# Editing a minibinder against a putative metal-binding protein

The surface this binder covers is formed mainly by two loops of the target and the helices beside them. It presents methionine, tyrosine and glycines, bordered by lysine, arginine and glutamate. The target is a putative metal-binding protein from the Terrabacteria group, and the 94-residue minibinder meets it with its second and third helices.

Target sequence: MQKTINVEGMMCVKCEGRVTKALNALEGVEVIKVSHEENVAVVEAADSVADQTLVDAVVNAGYAAAMA

Starting binder: GAIERFERKLEEFPLSDRIKRKIAHFMRVMREVIAKNRDDVKDKEVFANKMKGVIEDYLDYISENEVKLSKDEYRRLKEAMEEALLELLRQILN

Predicted structure:
């Protein structure tokens, strides 16, 4: 299931990498795109992955997040 | 406030006005991130350490792509940004 996360606080491509690493570390989650220009992260997530798990991963990486 | 004190300290660095504005804007964005997470942070120290990583990533990007920073300049700038970050965390999360 493809999901979009609105992400605040990414200011450069290195920030994209930090978010990508945090989301890819989640079991059942594969990052499709992270863009600091669009303020989004797009993932493919297994049905068992809660939306809050995605949001928490981005927040724990040092950003702000909400499901789109 | 914390951003204004940081901006005054930033004026002491030998950086162009353009670079100073970018760094100041970055710190204002960090303030917004802290504010958005005000009610959701369970461990302030863990969150602070993660945001210090975000600062380091941004400074690495700046030093690789925008301006050459000496080792000492990088260290002093990072310390100033981290001090401002910790002040913001105290003000917003407490």
């Amino acid at each position: 299931m493809q999901k979009t996360i609105n992400v605040e606080g990414m200011m450069c491509v290195k920030c994209e990498g930090r978010v990508t690493k945090a989301l890819n570390a989640l079991e059942g989650v594969e990052v499709i795109k992270v863009s600091h220009e669009e303020n989004v992260a797009v993932v493919e997530a297994a049905d068992s992955v809660a939306d809050q798990t995605l949001v928490d991963a981005v927040v724990n990486a040092g950003y702000a997040a909400a499901m789109a | 406030g914390a951003i204004e004190r940081f901006e005054r300290k930033l004026e002491e660095f030998p950086l162009s006005d353009r670079i100073k504005r970018k760094i100041a804007h970055f710190m204002r964005v960090m303030r917004e991130v802290i504010a958005k997470n005000r009610d959701d942070v369970k461990d302030k120290e863990v969150f602070a350490n993660k945001m210090k990583g975000v600062i380091e990533d941004y400074l690495d990007y700046i030093s690789e792509n925008e301006v050459k920073l000496s080792k000492d300049e990088y260290r002093r700038l990072k310390e100033a940004m981290e001090e401002a970050l910790l002040e913001l965390l105290r003000q917003i999360l407490n």

All structures and outcomes here are computed rather than measured, so real binding may differ. Each mutant is built on and compared with the template, meaning the best design so far.

## Asp57Ser

Binder Asp57, in helix 3, lies against target Lys14 and forms a salt bridge with target Arg18. What happens when it becomes serine?

Result: The mutant comes out far behind in the prediction, with no reliable placement on the target. A short, neutral serine probably cannot replace an acid beside these positive charges.

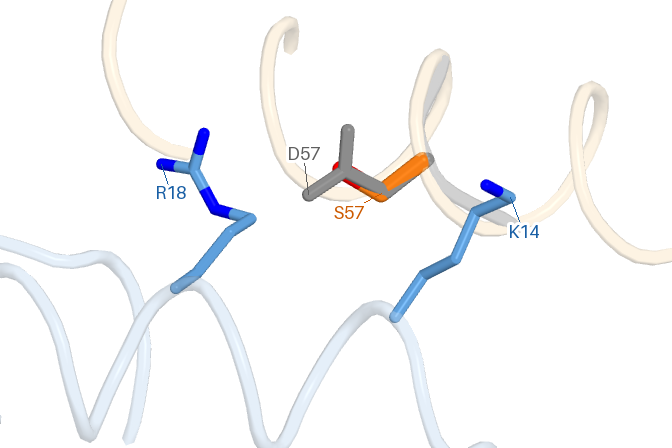
Asp57Ser near target Lys14 and Arg18, with the old side chain gray, the new one orange and target residues blue. Dashes in these pictures mark polar contacts in a single prediction; the text goes by what most predictions agree on, which may be fewer bonds.

## Val54Trp

Binder Val54, also in helix 3, rests against target Gly62 and Tyr63. How does tryptophan fare here?

Result: It is predicted to bind far worse, and the arrangement of the complex becomes uncertain. The indole ring is likely too bulky to fit so close to the target loop.

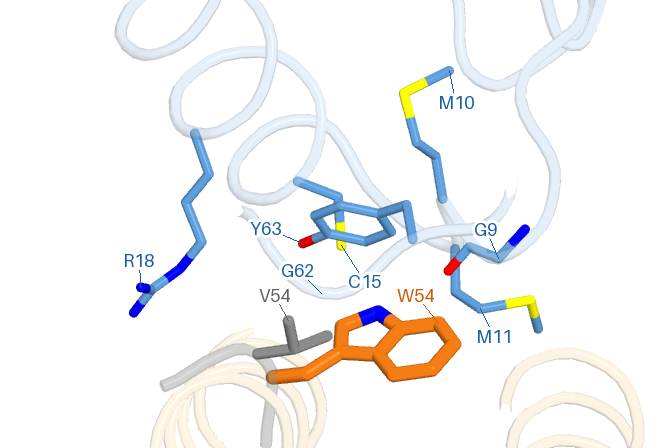
Val54Trp with surrounding target residues, including Met11, Arg18, Gly62 and Tyr63.

## Val33Leu/Phe47Ser/Asp60Gly/Glu64Lys

Binder Val33 in helix 2 touches target Tyr63, while binder Phe47 in helix 3 grazes target Val59 and Gly62. Farther along, binder Asp60 contacts target Lys14 and Glu64 forms a salt bridge with it. What do these four edits do together?

Result: The calculation strongly disfavors them and yields no dependable binding geometry. Removing one acid and reversing another beside target Lys14 is a plausible cause, but no single edit can be blamed.

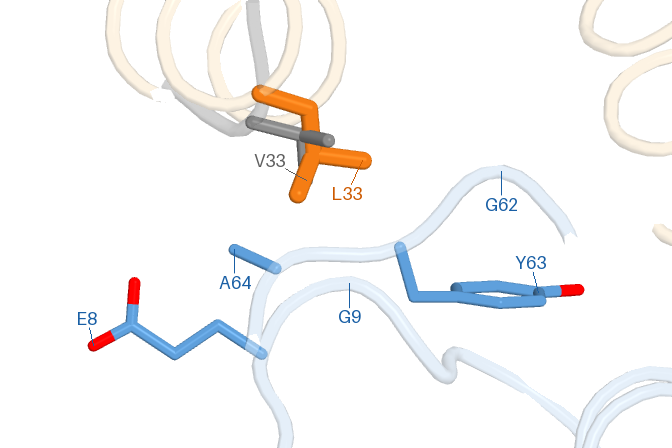
Val33Leu beside target Glu8, Gly9, Gly62, Tyr63 and Ala64.

## Asp40Arg/Val46Glu

Neither binder Asp40 in helix 2 nor Val46 in helix 3 keeps a consistent contact with the target. What follows from changing their charges?

Result: The pair is predicted to be helpful, and this mutant becomes the template. Binder Arg40 hydrogen-bonds to the backbone of target Ala65, and binder Phe47 settles against target Gly62, while Glu46 makes no lasting contact. Arginine's reach may explain the gain, although the edits are not tested separately.

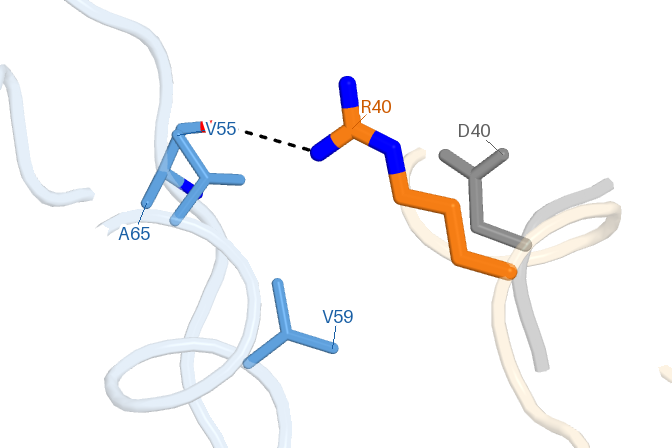
Asp40Arg with target Val55, Val59 and Ala65.

## Lys36Met/Val54Ala/Tyr61Gln/Glu64Gln

In helix 2, binder Lys36 pairs with target Glu8 and touches target Ala64. In helix 3, Val54 meets target Gly62 and Tyr63, binder Tyr61 covers target Cys12, Val13 and Lys14, and binder Glu64 pairs with that lysine. How does replacing all four compare?

Result: This mutant is predicted to bind much worse. Binder Met36 keeps its neighbors without the salt bridge, Ala54 only brushes target Tyr63, Gln61 retains just target Cys12, and Gln64 disengages. Binder Lys50 gains target Ala61, but binder Val29 and Asp60 lose target Gly9 and Lys14, respectively. Lost packing and lost charge pairing probably add up.

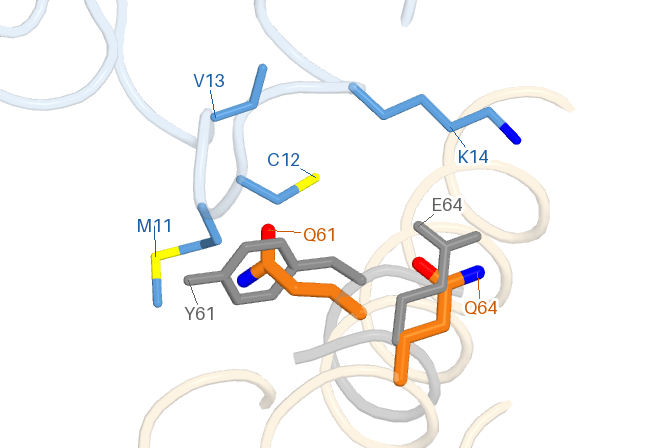
Tyr61Gln/Glu64Gln alongside target Met11, Cys12, Val13 and Lys14.

## Asn37Tyr

Binder Asn37 in helix 2 touches target Val59 and hydrogen-bonds to the backbone of target Tyr63. What does tyrosine do in its place?

Result: The edit is predicted to be very harmful, leaving no trustworthy model of the complex. A backbone hydrogen bond needs the proper distance and angle, which the much longer tyrosine probably cannot reproduce.

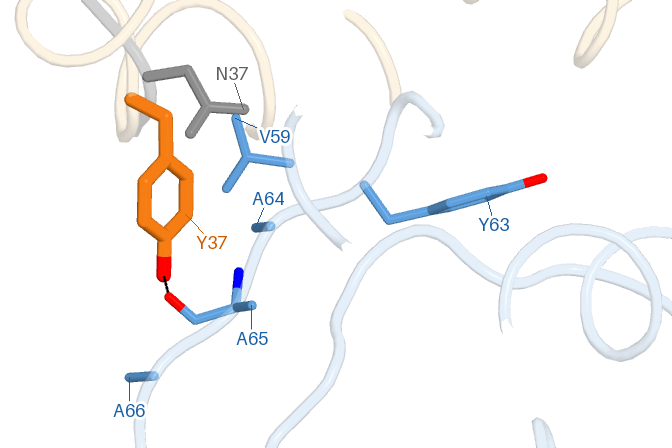
Asn37Tyr near target Val59 and the stretch from Tyr63 to Ala66.

## Met30Phe/Asp57Gln

Binder Met30 in helix 2 lightly touches target Gly9, and binder Asp57 still contacts target Lys14 and pairs with target Arg18. How do phenylalanine and glutamine compare?

Result: They come out behind in the prediction. Binder Phe30 has no stable contact, and Gln57 lies against target Lys14 and Arg18 without a salt bridge. The backbone hydrogen bond to that arginine moves from binder Gly53 to Lys50. Binder Arg40 trades target Ala65 for Val59 and a salt bridge with Asp56, and binder Phe47 leaves target Gly62. As with Asp57Ser, the missing charge is a likely cause, though Met30Phe may contribute.

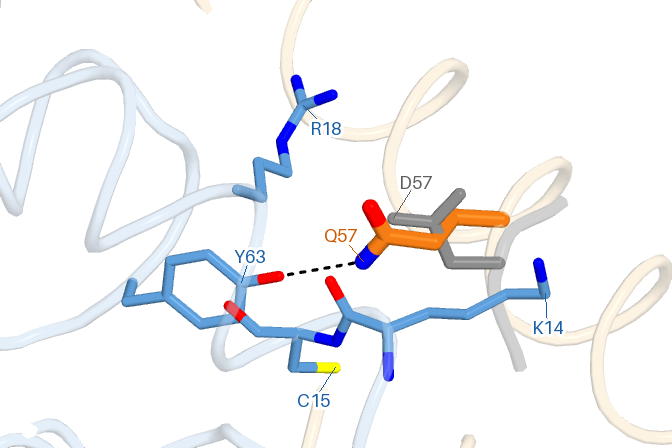
Asp57Gln among target Lys14, Cys15, Arg18 and Tyr63.

## Phe47Tyr

In the template, binder Phe47 sits against target Gly62. What is the effect of adding a hydroxyl to its ring?

Result: The calculation favors the edit, which is carried forward. Binder Tyr47 only skims target Val59, binder Met51 takes over at target Gly62, and binder Arg40 loses its hydrogen bond to target Ala65. These contacts do not clearly explain the gain.

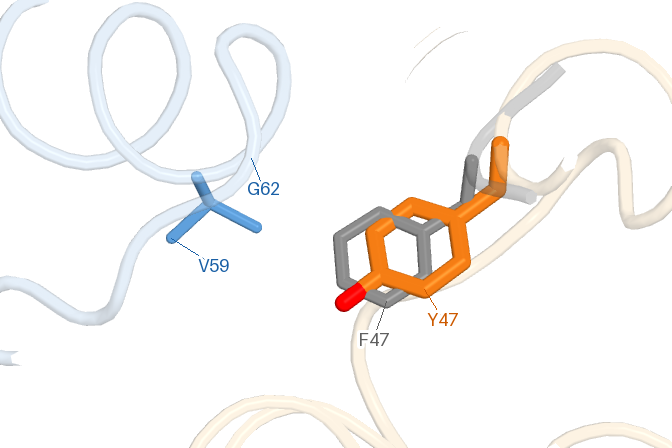
Phe47Tyr with target Val59 and Gly62.

## Glu32Arg

Binder Glu32 in helix 2 has no regular partner on the target. What happens when its charge is reversed?

Result: The mutant comes out about level in the prediction, so the template stays. Binder Arg32 reaches target Glu8 and forms a salt bridge. It may add little because binder Lys36 already pairs with that glutamate.

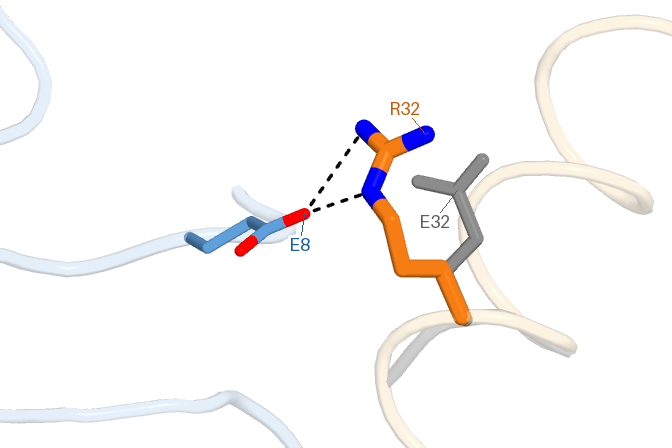
Glu32Arg and target Glu8.

## Asp60Ser

Binder Asp60 lies against target Lys14. How does serine fare at this position?

Result: The edit is predicted to be harmless, but offers no gain and is not kept. Binder Ser60 still touches target Lys14 and hydrogen-bonds to it, while binder Lys36 loses its packing against target Glu8. This acid seems dispensable, perhaps because binder Asp57 and Glu64 remain beside the target lysine.

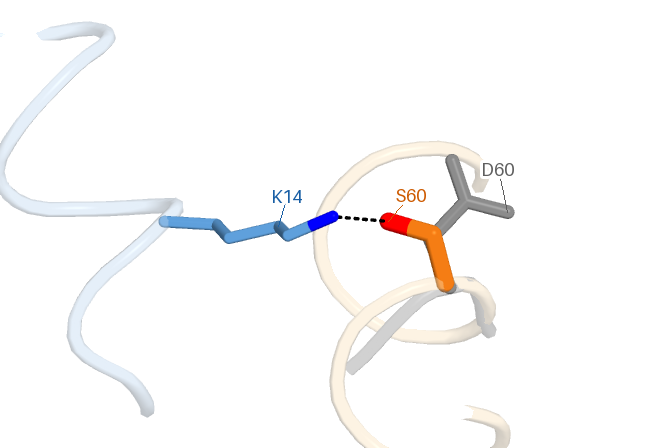
Asp60Ser next to target Lys14.

## Phe26Gln/Tyr61Gln

Binder Phe26 in helix 2 leans on target Met11, and binder Tyr61 spans target Cys12, Val13 and Lys14. What happens when both become glutamine?

Result: Predicted binding is far worse. Binder Gln26 still reaches target Met11, but Gln61 keeps only target Cys12. Flexible amides probably substitute poorly for broad aromatic faces. Both mutants containing Tyr61Gln fall far behind, although neither isolates that edit.

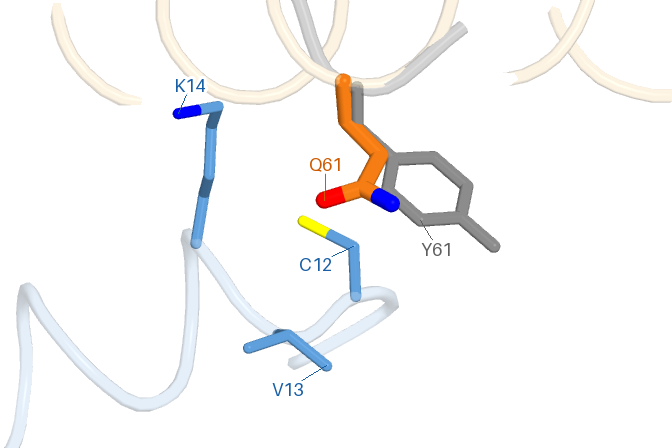
Tyr61Gln beside target Cys12, Val13 and Lys14.

## Ala35Val

Binder Ala35 in helix 2 makes no sustained contact with the target. What does a branched side chain do here?

Result: The calculation shows no real preference, and alanine stays. Valine does not engage the target either, which likely explains the tie.

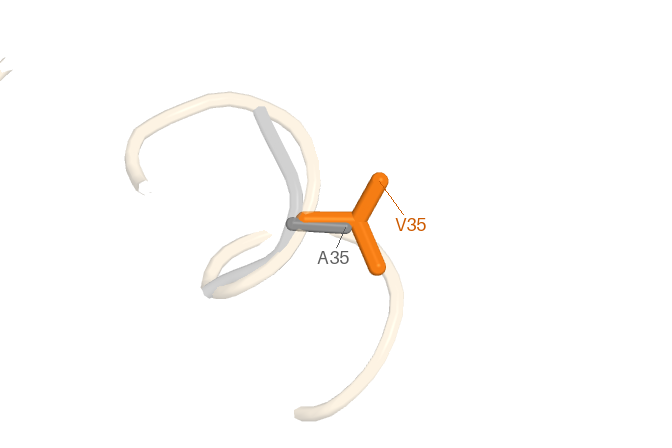
Ala35Val, with no target residue close enough to be drawn.

## Lys36Arg

Binder Lys36 touches target Ala64 and forms a salt bridge with target Glu8. How does arginine compare?

Result: It is predicted to bind about equally well, and lysine is retained. Binder Arg36 keeps target Ala64 but loses Glu8, suggesting that this salt bridge contributes little.

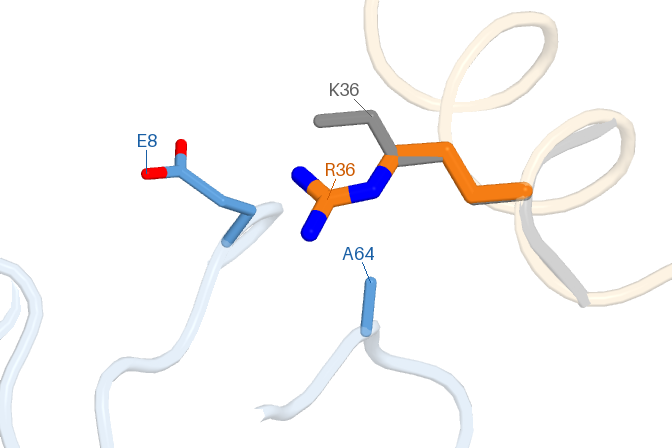
Lys36Arg with target Glu8 and Ala64.

## Arg40Lys

In the current template, binder Arg40 forms a salt bridge with target Asp56 and rests on target Val59. What changes with lysine?

Result: The swap is neutral in the prediction and is not adopted. Binder Lys40 keeps the contact with target Val59 without the salt bridge, so that charge pair also appears optional.

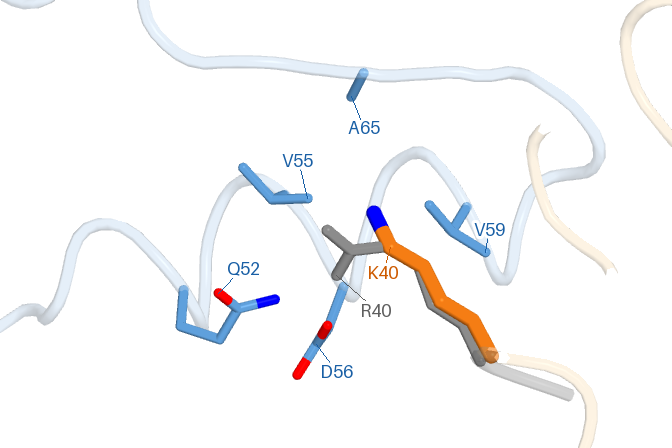
Arg40Lys near target Gln52, Val55, Asp56, Val59 and Ala65.

## Val54Ile

Binder Val54 now contacts target Tyr63. What does a side chain with one more carbon do?

Result: This mutant is predicted to bind better and becomes the template. Binder Ile54 reaches target Arg18 and Gly62 as well as Tyr63. It probably fills a limited space that tryptophan overfills and that alanine, tried only alongside other edits, leaves partly empty.

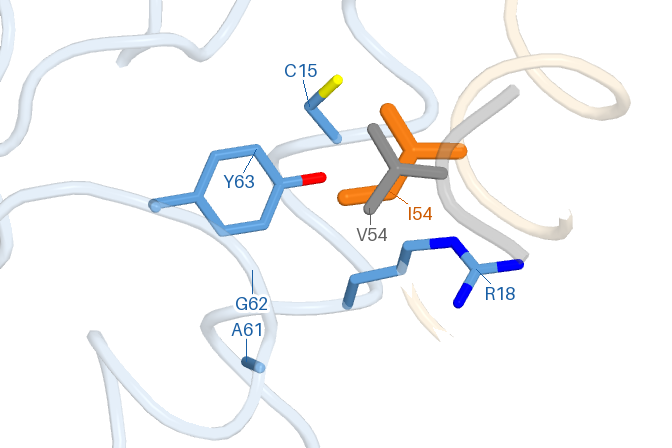
Val54Ile among target Cys15, Arg18, Ala61, Gly62 and Tyr63.

## His25Arg/Glu32Arg/Lys50Gln/Met51Leu

In helix 2, binder His25 touches target Met11, while binder Glu32 has no regular partner. In helix 3, binder Lys50 and Met51 meet target Asn60 and Gly62, respectively. How does this combination fare?

Result: It comes out ahead in the prediction, and all four edits are kept. Binder Arg25 and Leu51 preserve the old contacts, Arg32 forms a salt bridge with target Glu8, and binder Gln50 only grazes target Arg18, Asn60 and Ala61. Since Glu32Arg alone is neutral on an earlier template, the contacts leave the source of the gain unclear.

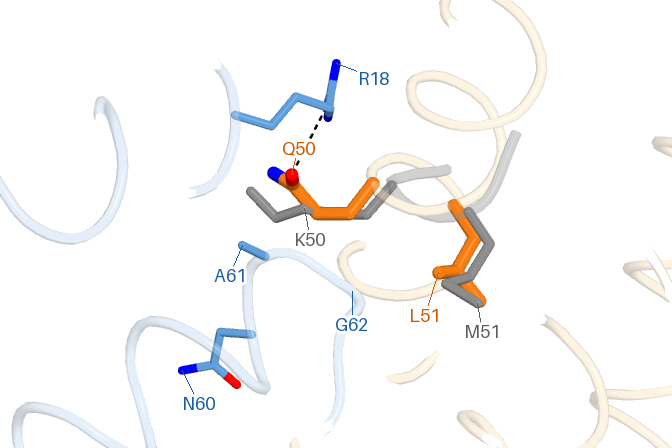
Lys50Gln/Met51Leu near target Arg18, Asn60, Ala61 and Gly62.

## The final design

The best design carries His25Arg/Glu32Arg/Asp40Arg/Val46Glu/Phe47Tyr/Lys50Gln/Met51Leu/Val54Ile. It is predicted to bind far better than the starting binder, and its interface is modelled with confidence.

Final binder: GAIERFERKLEEFPLSDRIKRKIARFMRVMRRVIAKNRDRVKDKEEYANQLKGIIEDYLDYISENEVKLSKDEYRRLKEAMEEALLELLRQILN

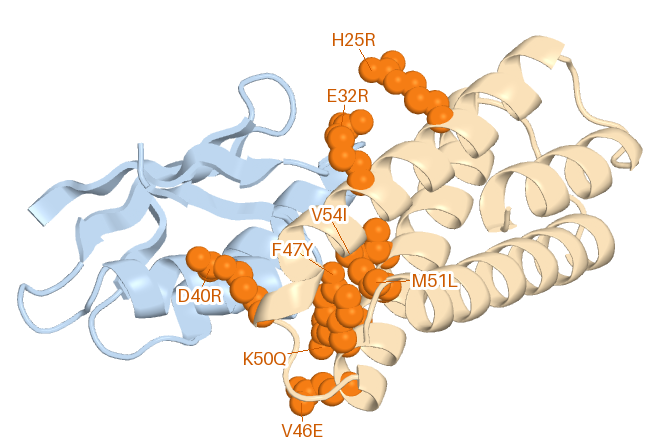
The whole final complex, with the target pale blue, the binder pale orange and side chains that differ from the start as orange spheres.

## What this target wants from a binder

The predictions favor an acid at binder position 57, beside target Lys14 and Arg18. Binder Glu64 also pairs with that lysine, though its role is never isolated, whereas position 60 accepts serine.

At the target's Gly62 and Tyr63 loop, they favor a medium-sized hydrophobic residue at binder position 54, with isoleucine the best tried, and a compact hydrogen-bonding asparagine at position 37. Binder Val33 and Leu51 complete this packing. Over target Met11 to Lys14, the favored designs keep the aromatic rings of binder Phe26 and Tyr61, accompanied by Val29 and Tyr58, which are never edited.

The calculations argue against large rings at binder positions 37 and 54, neutralizing position 57, and replacing the rings at 26 and 61 together with glutamine. Individual salt bridges to target Glu8 or Asp56 come and go with little predicted effect, so a new contact alone is weak evidence of a better design.